A tyrosine on a strand of the target, a polyketide cyclase/dehydrase from Bacteroidota, marks a site where strands meet a lysine-rich helix. The binder is an antibody Fv, numbered sequentially along each chain. Every binding outcome here is a prediction from computed structures of the complex, and nothing is measured.

Target: MIATFFIYEQFEYDTNRTRNKNIGDMNIPINKNAPVQSSFNIYIDAPKEKVWGLLTNINDWPNWQSDITQAILNQDLGEGVAFKWKAGGLSFNSQIHTMIPEEKLGWTGNTIGAKAIHNWFLSSAGKGTEVYVEESLQGVFPNLFTGYFQKNLDKGVQKNLMELKLVSEK

Starting design: VH: QVQLVESGGVVVQPGGSLRLSCAASGFTFSDYSMHWVRQAPGKGLEWVSLILRHFNIEHYSDSVKGRFTISRDNSKNSLYLQMNSLRTEDTALYYCAKAGQTPSGQQYIDAWGQGTLVTVSS VL: QSVLTQPPSASGTPGQRVTISCSGSSAIIGDYNVNWYQHLPGTAPKLLIYSDNKRPSGVPDRFSGSKSGTSASLAISGLQSEDEADYYCAAQDGNMNWVFGGGTKLTVL

Backbone model:
Amino acid sequence: MIATFFIYEQFEYDTNRTRNKNIGDMNIPINKNAPVQSSFNIYIDAPKEKVWGLLTNINDWPNWQSDITQAILNQDLGEGVAFKWKAGGLSFNSQIHTMIPEEKLGWTGNTIGAKAIHNWFLSSAGKGTEVYVEESLQGVFPNLFTGYFQKNLDKGVQKNLMELKLVSEK
Amino acid sequence: QVQLVESGGVVVQPGGSLRLSCAASGFTFSDYSMHWVRQAPGKGLEWVSLILRHFNIEHYSDSVKGRFTISRDNSKNSLYLQMNSLRTEDTALYYCAKAGQTPSGQQYIDAWGQGTLVTVSS
Amino acid sequence: QSVLTQPPSASGTPGQRVTISCSGSSAIIGDYNVNWYQHLPGTAPKLLIYSDNKRPSGVPDRFSGSKSGTSASLAISGLQSEDEADYYCAAQDGNMNWVFGGGTKLTVL
């Protein structure tokens, strides 16, 4: 189970991350061999503190992400924390694998027939924020219906970034 | 105005290595993603690589992946392309290019250099 | 990967309107902005059109871009001899890769 690495490795990994801090490091990188992958970046004219606050307030996702109908987080957010959400008629079980405040948020997503890795990066850019997202999608359904999932992921990533920009710039 | 000046193009043998440089001026270099684009003799433009303005994120065309490395040094306003394991099909005029971005996040190349010629022949 | 297809050549006489097409998949032309470049051999390429139909400052209004479905077009009205050049469409895909069309050589007769 990818999202639940790692109780013994988690301790060593967390120690190494502290000593080897790097803005590009994620605990779980996207799967570069996945049949479906998407990446995109956008400039948001808002401070990264505000952008981060909106991104990490998972219970509020349905209020600004039009494709999300439910999101449930029952504890304070952090590495190893699980949450559930619904988008596009699918239900996801997710777990945070990386959280570096105002810089990096990564989570895994499991749904019927598919597994996703979501990696979000934030950086200050003048008075605003640059956001880069990369996602990979694998499993029985992405392998069977690759073109459909690829088109939907590409549109979804762009839409998620645009909606984050719109809500952040208010 | 915006200037991009490429250098380092020479004749090299197949299997060899070469590093191209691009000196940028007339804009705040660190604010922009940068590209390499090439044109082989008698052929059209071919995208080679990009480096984002943030995150040290690099993307490569399949034709060069694993052989070429893009990099930047913002303190020197410089873009680089390290080319290894060169092949005859890498013979081209190599352009340095600067990308703008729309509010929706899509990029477009808005300025080009004059190019530097790389010839790979024995 | 993604392919943008252009006719290899086009021609017209001064004063005519010429249209250059760029065809691709809905995953590229349908979902991503199409840009157009003019390339005079021996010079740097020049941006003519970005975001499907927008002209940067300094580009004459006789150049226009449009997009419908899986096809984009560059139109040149009032054709002039200095318009003789190569023309390329370009777009990014969904994984930050870029693609250029094969180019169209425009001859002004």

In the starting baseline, heavy CDR-H2 covers that tyrosine, target Tyr132. CDR-H3 and CDR-L3 follow the strand around target Asn41, while CDR-L1 faces the helix. Binder residues are marked heavy or light throughout, and all others are the target's.

## Candidate 1: heavy 55 and 105

With heavy F55Y and G105I in place, predicted binding falls sharply. Heavy Phe55 packs against Phe121, Leu122, Ser123, Glu130, Val131 and Tyr132, while heavy Gly105 grazes Phe40, Asn41 and Ile42. The candidate cannot be placed reliably, so its contacts are unknown. Either the added hydroxyl or the bulk replacing glycine could crowd the interface. The baseline stands.

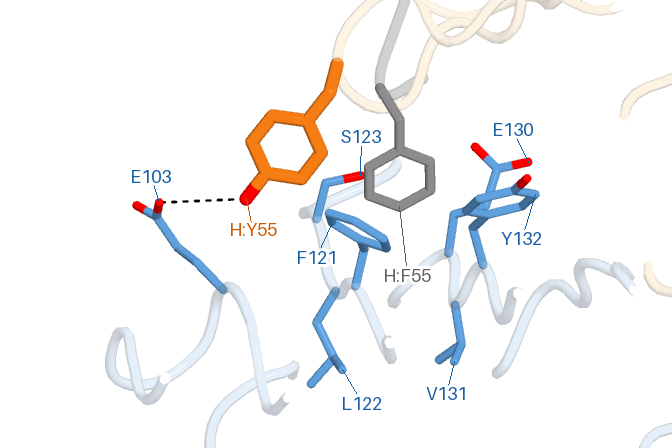
Heavy F55Y with target Phe121, Ser123, Glu130 and Tyr132; close-ups show the old side chain in gray, the new in orange and target residues in blue. The close-ups each come from a single predicted structure, whose polar contacts are dashed; the discussion ignores those that don't recur across predictions.

## Candidate 2: heavy 55 and 57

The heavy F55V and I57W candidate is predicted to underperform the baseline by a wide margin. Both original residues rest on Tyr132, and no dependable binding geometry emerges without them. Valine may cover too little of the patch, or tryptophan may be too large beside it. Neither is kept.

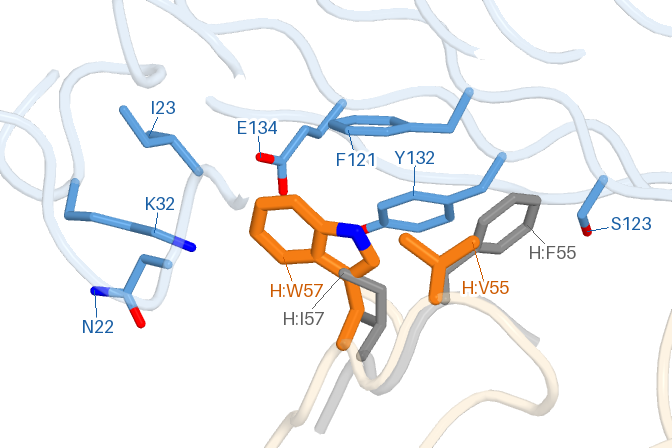
Heavy F55V and I57W with target residues including Phe121, Ser123 and Tyr132.

## Candidate 3: heavy 54

In the heavy H54Y candidate, the modelled interaction is greatly weakened. Heavy His54 hydrogen-bonds to Ser123 and lies against Ala125 and Glu130, whereas the tyrosine version has no trustworthy placement. Tyrosine's longer, hydroxyl-tipped side chain may not fit here. Histidine stays.

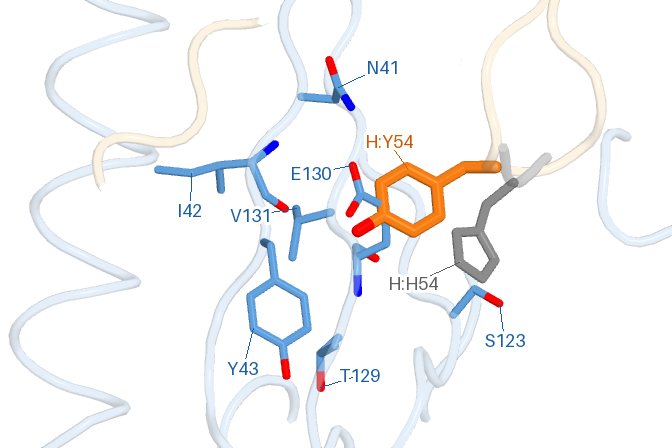
Heavy H54Y, laid onto the earlier design's pose, with target residues including Ser123, Glu130 and Val131.

## Candidate 4: heavy 55 and light 96

Predicted binding after heavy F55I and light M96Q is stronger. Heavy Ile55 retains packing on Phe121, Leu122, Ser123 and Tyr132, so this patch does not require an aromatic ring. Light Gln96 trades methionine's packing on Ser39 and Phe40 for a hydrogen bond to Asn41, a natural pairing of amides. Heavy Arg53 also gains packing on Glu130, and light Tyr32 on Asp154. The credit cannot be divided, and both edits enter the baseline.

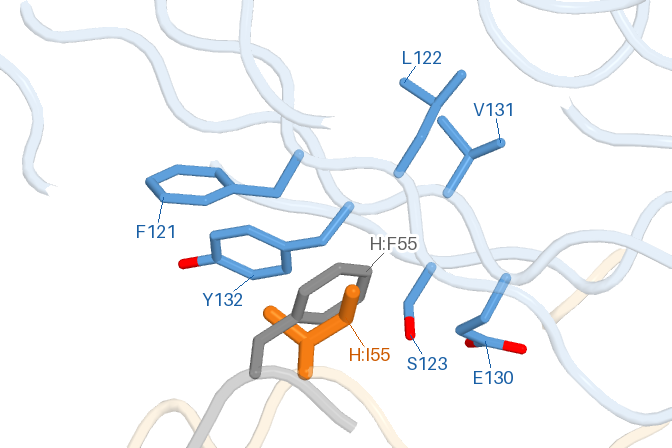
Heavy F55I with target Phe121, Leu122, Ser123 and Tyr132 among the residues drawn.

## Candidate 5: light 94 and 96

Introduced together, light G94M and Q96R are a setback for predicted binding. Light Gly94 hydrogen-bonds through its backbone to Ser38 and Ser39; methionine gives up those bonds and leans on Asp154. Light Arg96 loses the Asn41 bond and only brushes the strand. Despite gains elsewhere, light Tyr32 also lets go of Gln158. Losing the strand hydrogen bonds is a plausible cause, and the baseline is unchanged.

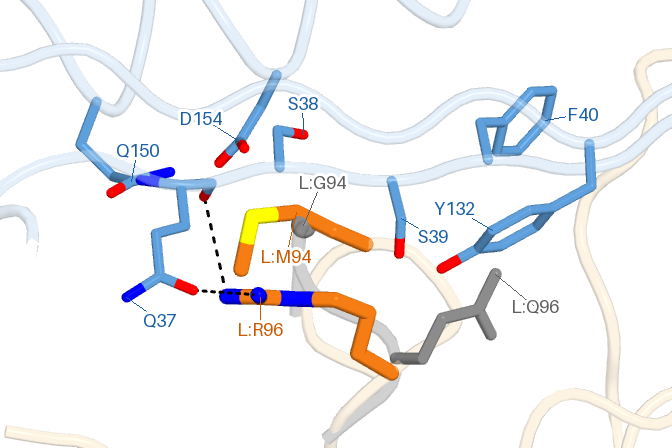
Light G94M and Q96R with target residues including Ser38, Ser39 and Asp154.

## Candidate 6: heavy 103 and light 31

Heavy P103D and light D31N are expected to strengthen the complex. Heavy position 103 remains at the fringe of Ile42, Met162 and Lys165. Light Asn31 gives up aspartate's salt bridge with Lys155 but packs along Lys151, Asp154 and Lys155. It hydrogen-bonds to Asp154 and the Lys151 backbone, and through its own backbone to Gln158.

Light Tyr32 also bonds to Asp154, while light Gly94 loses its Ser38 bond. A neutral amide probably suits the acidic Asp154 better than another carboxylate does, although neither edit is tested alone. Both join the baseline.

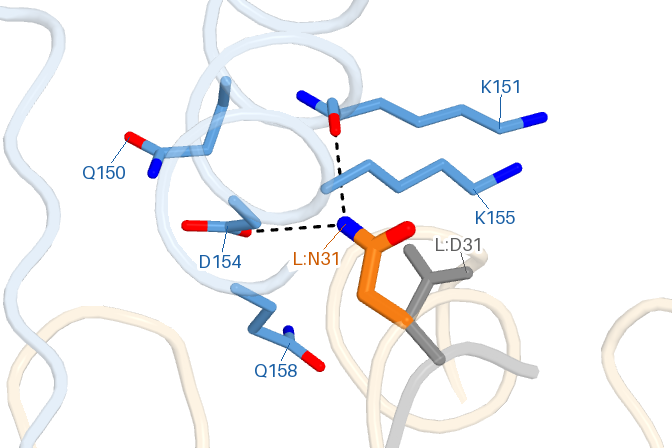
Light D31N with target Gln150, Lys151, Asp154, Lys155 and Gln158.

## Candidate 7: heavy 103 and light 95

With heavy D103S and light N95D in place, computed binding falls. Heavy Ser103 stays peripheral, and light Asp95 packs on Gln37, which asparagine only skims in this baseline. These small shifts do not explain the decline, though removing a negative charge near Lys165 might contribute. Both edits are dropped.

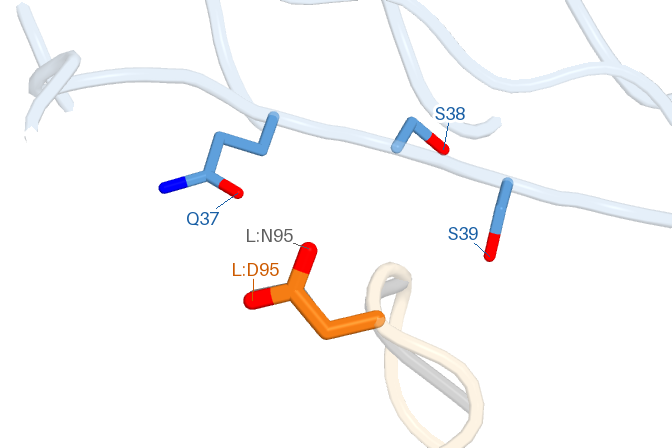
Light N95D with target Gln37, Ser38 and Ser39.

## Candidate 8: heavy 55 and 106

The heavy I55G and Q106T candidate's predicted binding falls far short of the baseline's. Heavy Ile55 covers Phe121, Ser123, Glu130 and Tyr132, and heavy Gln106 packs on Phe40 and bonds to Gln158. The edited complex has no credible arrangement. Glycine offers no side chain for packing and threonine may be too short to reach Gln158, so either could be responsible. The baseline holds.

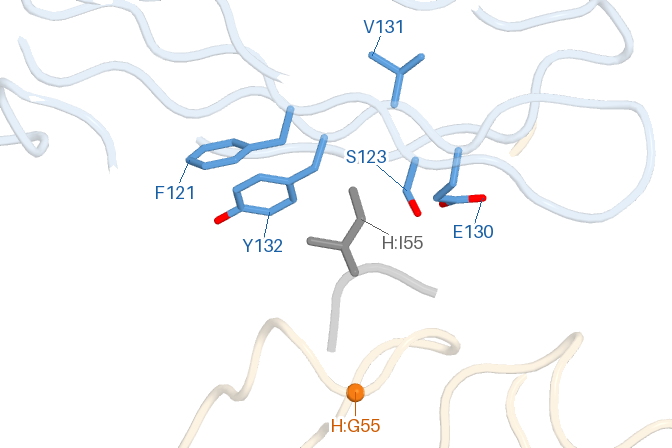
Heavy I55G, laid onto the earlier design's pose, with target Phe121, Ser123, Glu130, Val131 and Tyr132.

## Candidate 9: light 27 and 96

In the light A27Y and Q96R candidate, the predicted interaction is weakened. Light Tyr27 packs on Gln150, which alanine scarcely reaches. Light Arg96 rests on Ser39 but again forfeits the Asn41 bond. Heavy Gln101 gains a bond to Asn41, yet light Asn31 loses its hold on Asp154 and Lys155. Arginine now appears in two weaker candidates, which suggests a poor fit without isolating it. Neither edit is retained.

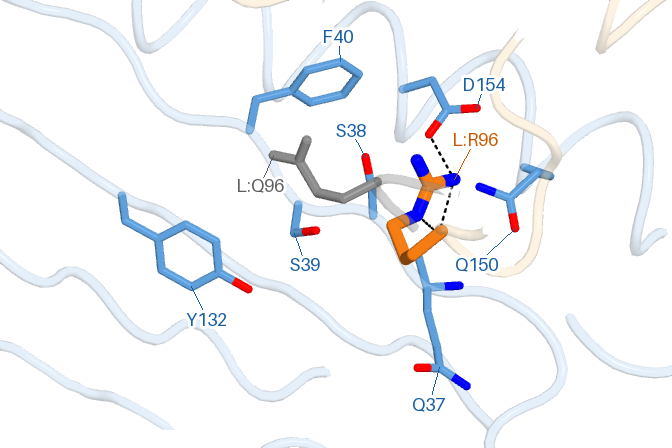
Light Q96R with target residues including Ser39, Phe40 and Tyr132.

## Candidate 10: heavy 103 and light 94

Modelled binding after heavy D103E and light G94L is much weaker. Heavy Glu103 keeps the charge and remains marginal. Light Leu94 packs on Gln150 and abandons glycine's backbone pairing with Ser39, although light Asn95 gains bonds to Gln37 and Ser38. As with methionine, a bulky side chain seems to pull this position off the strand, though the heavy edit may share the cost. The baseline remains.

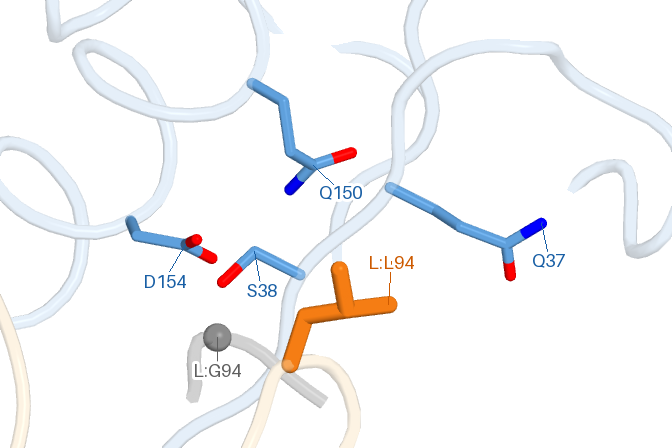
Light G94L with target Gln37, Ser38, Gln150 and Asp154.

## Candidate 11: heavy 104 and 105

Introduced into the baseline, heavy S104N and G105S set predicted binding back. Heavy position 104 makes only glancing contact before and after. Heavy Ser105 goes beyond glycine's faint contacts, packing on Phe40 and bonding to the Asn41 backbone, and other hydrogen bonds form along that strand. However, light Asn31 loses its bonds to Asp154 and Gln158. The strand gains apparently fail to offset the helix losses, and the edits are discarded.

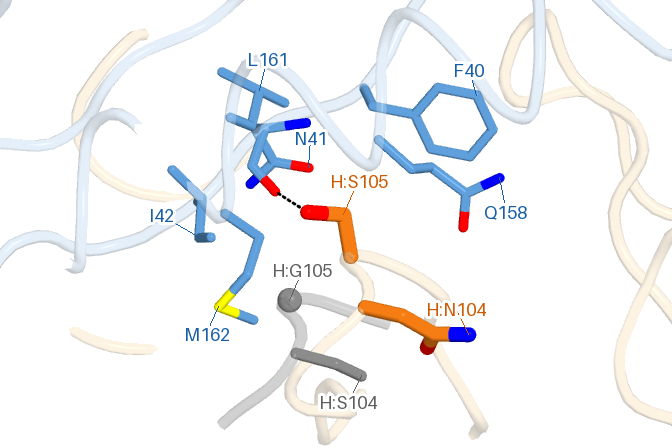
Heavy G105S and S104N with target residues including Phe40, Asn41, Gln158 and Met162.

## Candidate 12: light 98

Light W98A is expected to strengthen the complex with the target. Neither tryptophan nor alanine makes persistent target contact here. Nearby light Gln96, however, gains a hydrogen bond to Ser39 and packing on Ser39 and Phe40. The effect appears indirect: removing the large ring may let CDR-L3 settle against the strand. The edit is carried forward.

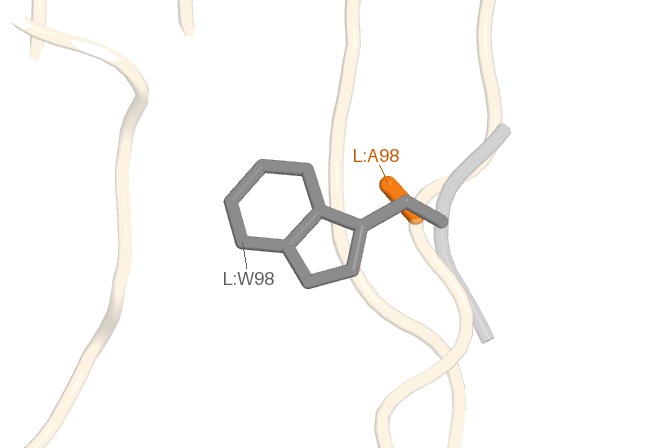
Light W98A, with no target residue close enough to be drawn.

## Candidate 13: heavy 54

With heavy H54F in place, predicted binding stays about level. Phenylalanine packs on Ala125 and Glu130 just as histidine does in this baseline. A ring is therefore tolerated, and tyrosine's earlier loss may reflect its hydroxyl, although the baselines differ. Histidine is retained.

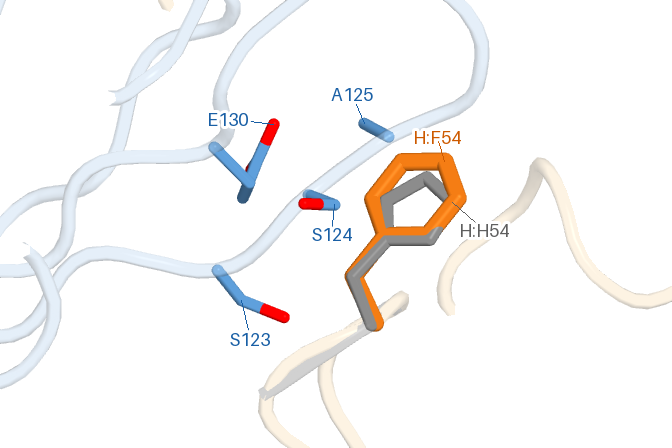
Heavy H54F with target Ser123, Ser124, Ala125 and Glu130.

## Candidate 14: light 26 and 32

The light S26T and Y32W candidate roughly matches the baseline in predicted binding. Light Thr26 loses serine's faint contact with Lys151. Light Trp32 reproduces tyrosine's packing on Phe40, Asp154 and Gln158 and its bond to Asp154, consistent with both being aromatic hydrogen-bond donors. Small gains and losses elsewhere seem to cancel, and the baseline is kept.

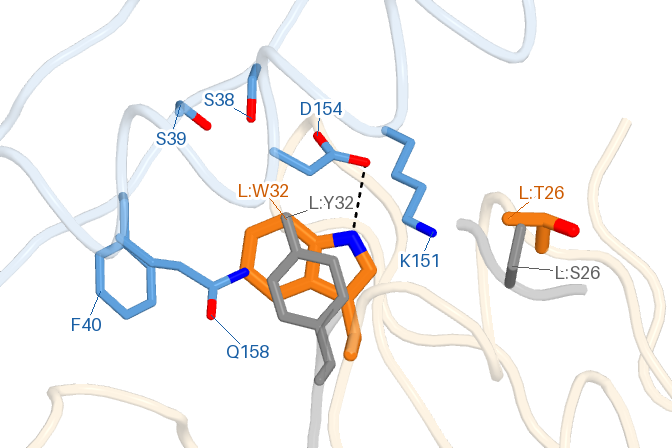
Light Y32W and S26T with target residues including Phe40, Lys151, Asp154 and Gln158.

## Final design

The best design is candidate 12, carrying heavy F55I and P103D with light D31N, M96Q and W98A. Its interface is modelled with confidence, and its predicted binding far exceeds that of the start.

Final design: VH: QVQLVESGGVVVQPGGSLRLSCAASGFTFSDYSMHWVRQAPGKGLEWVSLILRHINIEHYSDSVKGRFTISRDNSKNSLYLQMNSLRTEDTALYYCAKAGQTDSGQQYIDAWGQGTLVTVSS VL: QSVLTQPPSASGTPGQRVTISCSGSSAIIGNYNVNWYQHLPGTAPKLLIYSDNKRPSGVPDRFSGSKSGTSASLAISGLQSEDEADYYCAAQDGNQNAVFGGGTKLTVL

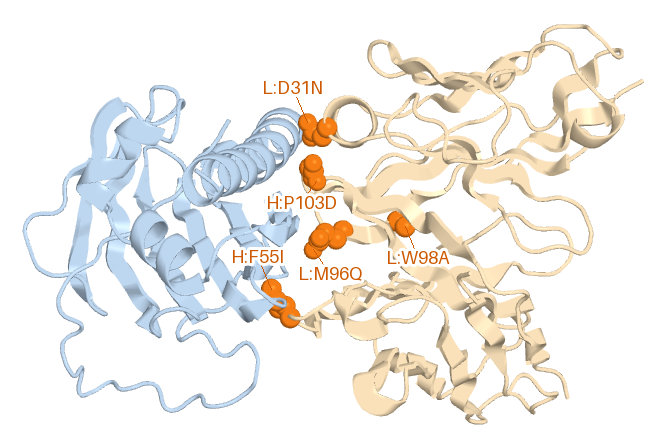
The whole final complex, with the target in pale blue, the binder in pale orange and side chains that differ from the start as orange spheres.

## What the predictions favor

Around Tyr132, the predictions favor aliphatic packing from heavy Leu52, Ile55 and Ile57, with heavy Arg53 forming a salt bridge to Glu130. Heavy 54 accepts histidine or phenylalanine.

Along the Ser38 to Asn41 strand, they favor glycine at light 94 for backbone pairing, and glutamines at light 96, heavy 101 and heavy 107 for hydrogen bonds to Asn41. Behind this contact, alanine is preferred to tryptophan at light 98.

On the helix, they favor a neutral amide at light 31 and an aromatic donor at light 32, both engaging Asp154, with heavy Gln106 reaching Gln158.

The clearest edit to avoid is tyrosine at heavy 54. Paired edits also argue, less conclusively, against bulk at light 94, arginine at light 96, replacing heavy Gly105, and glycine, valine or tyrosine at heavy 55. Added contacts are not favored when they cost established hydrogen bonds to the strand or helix.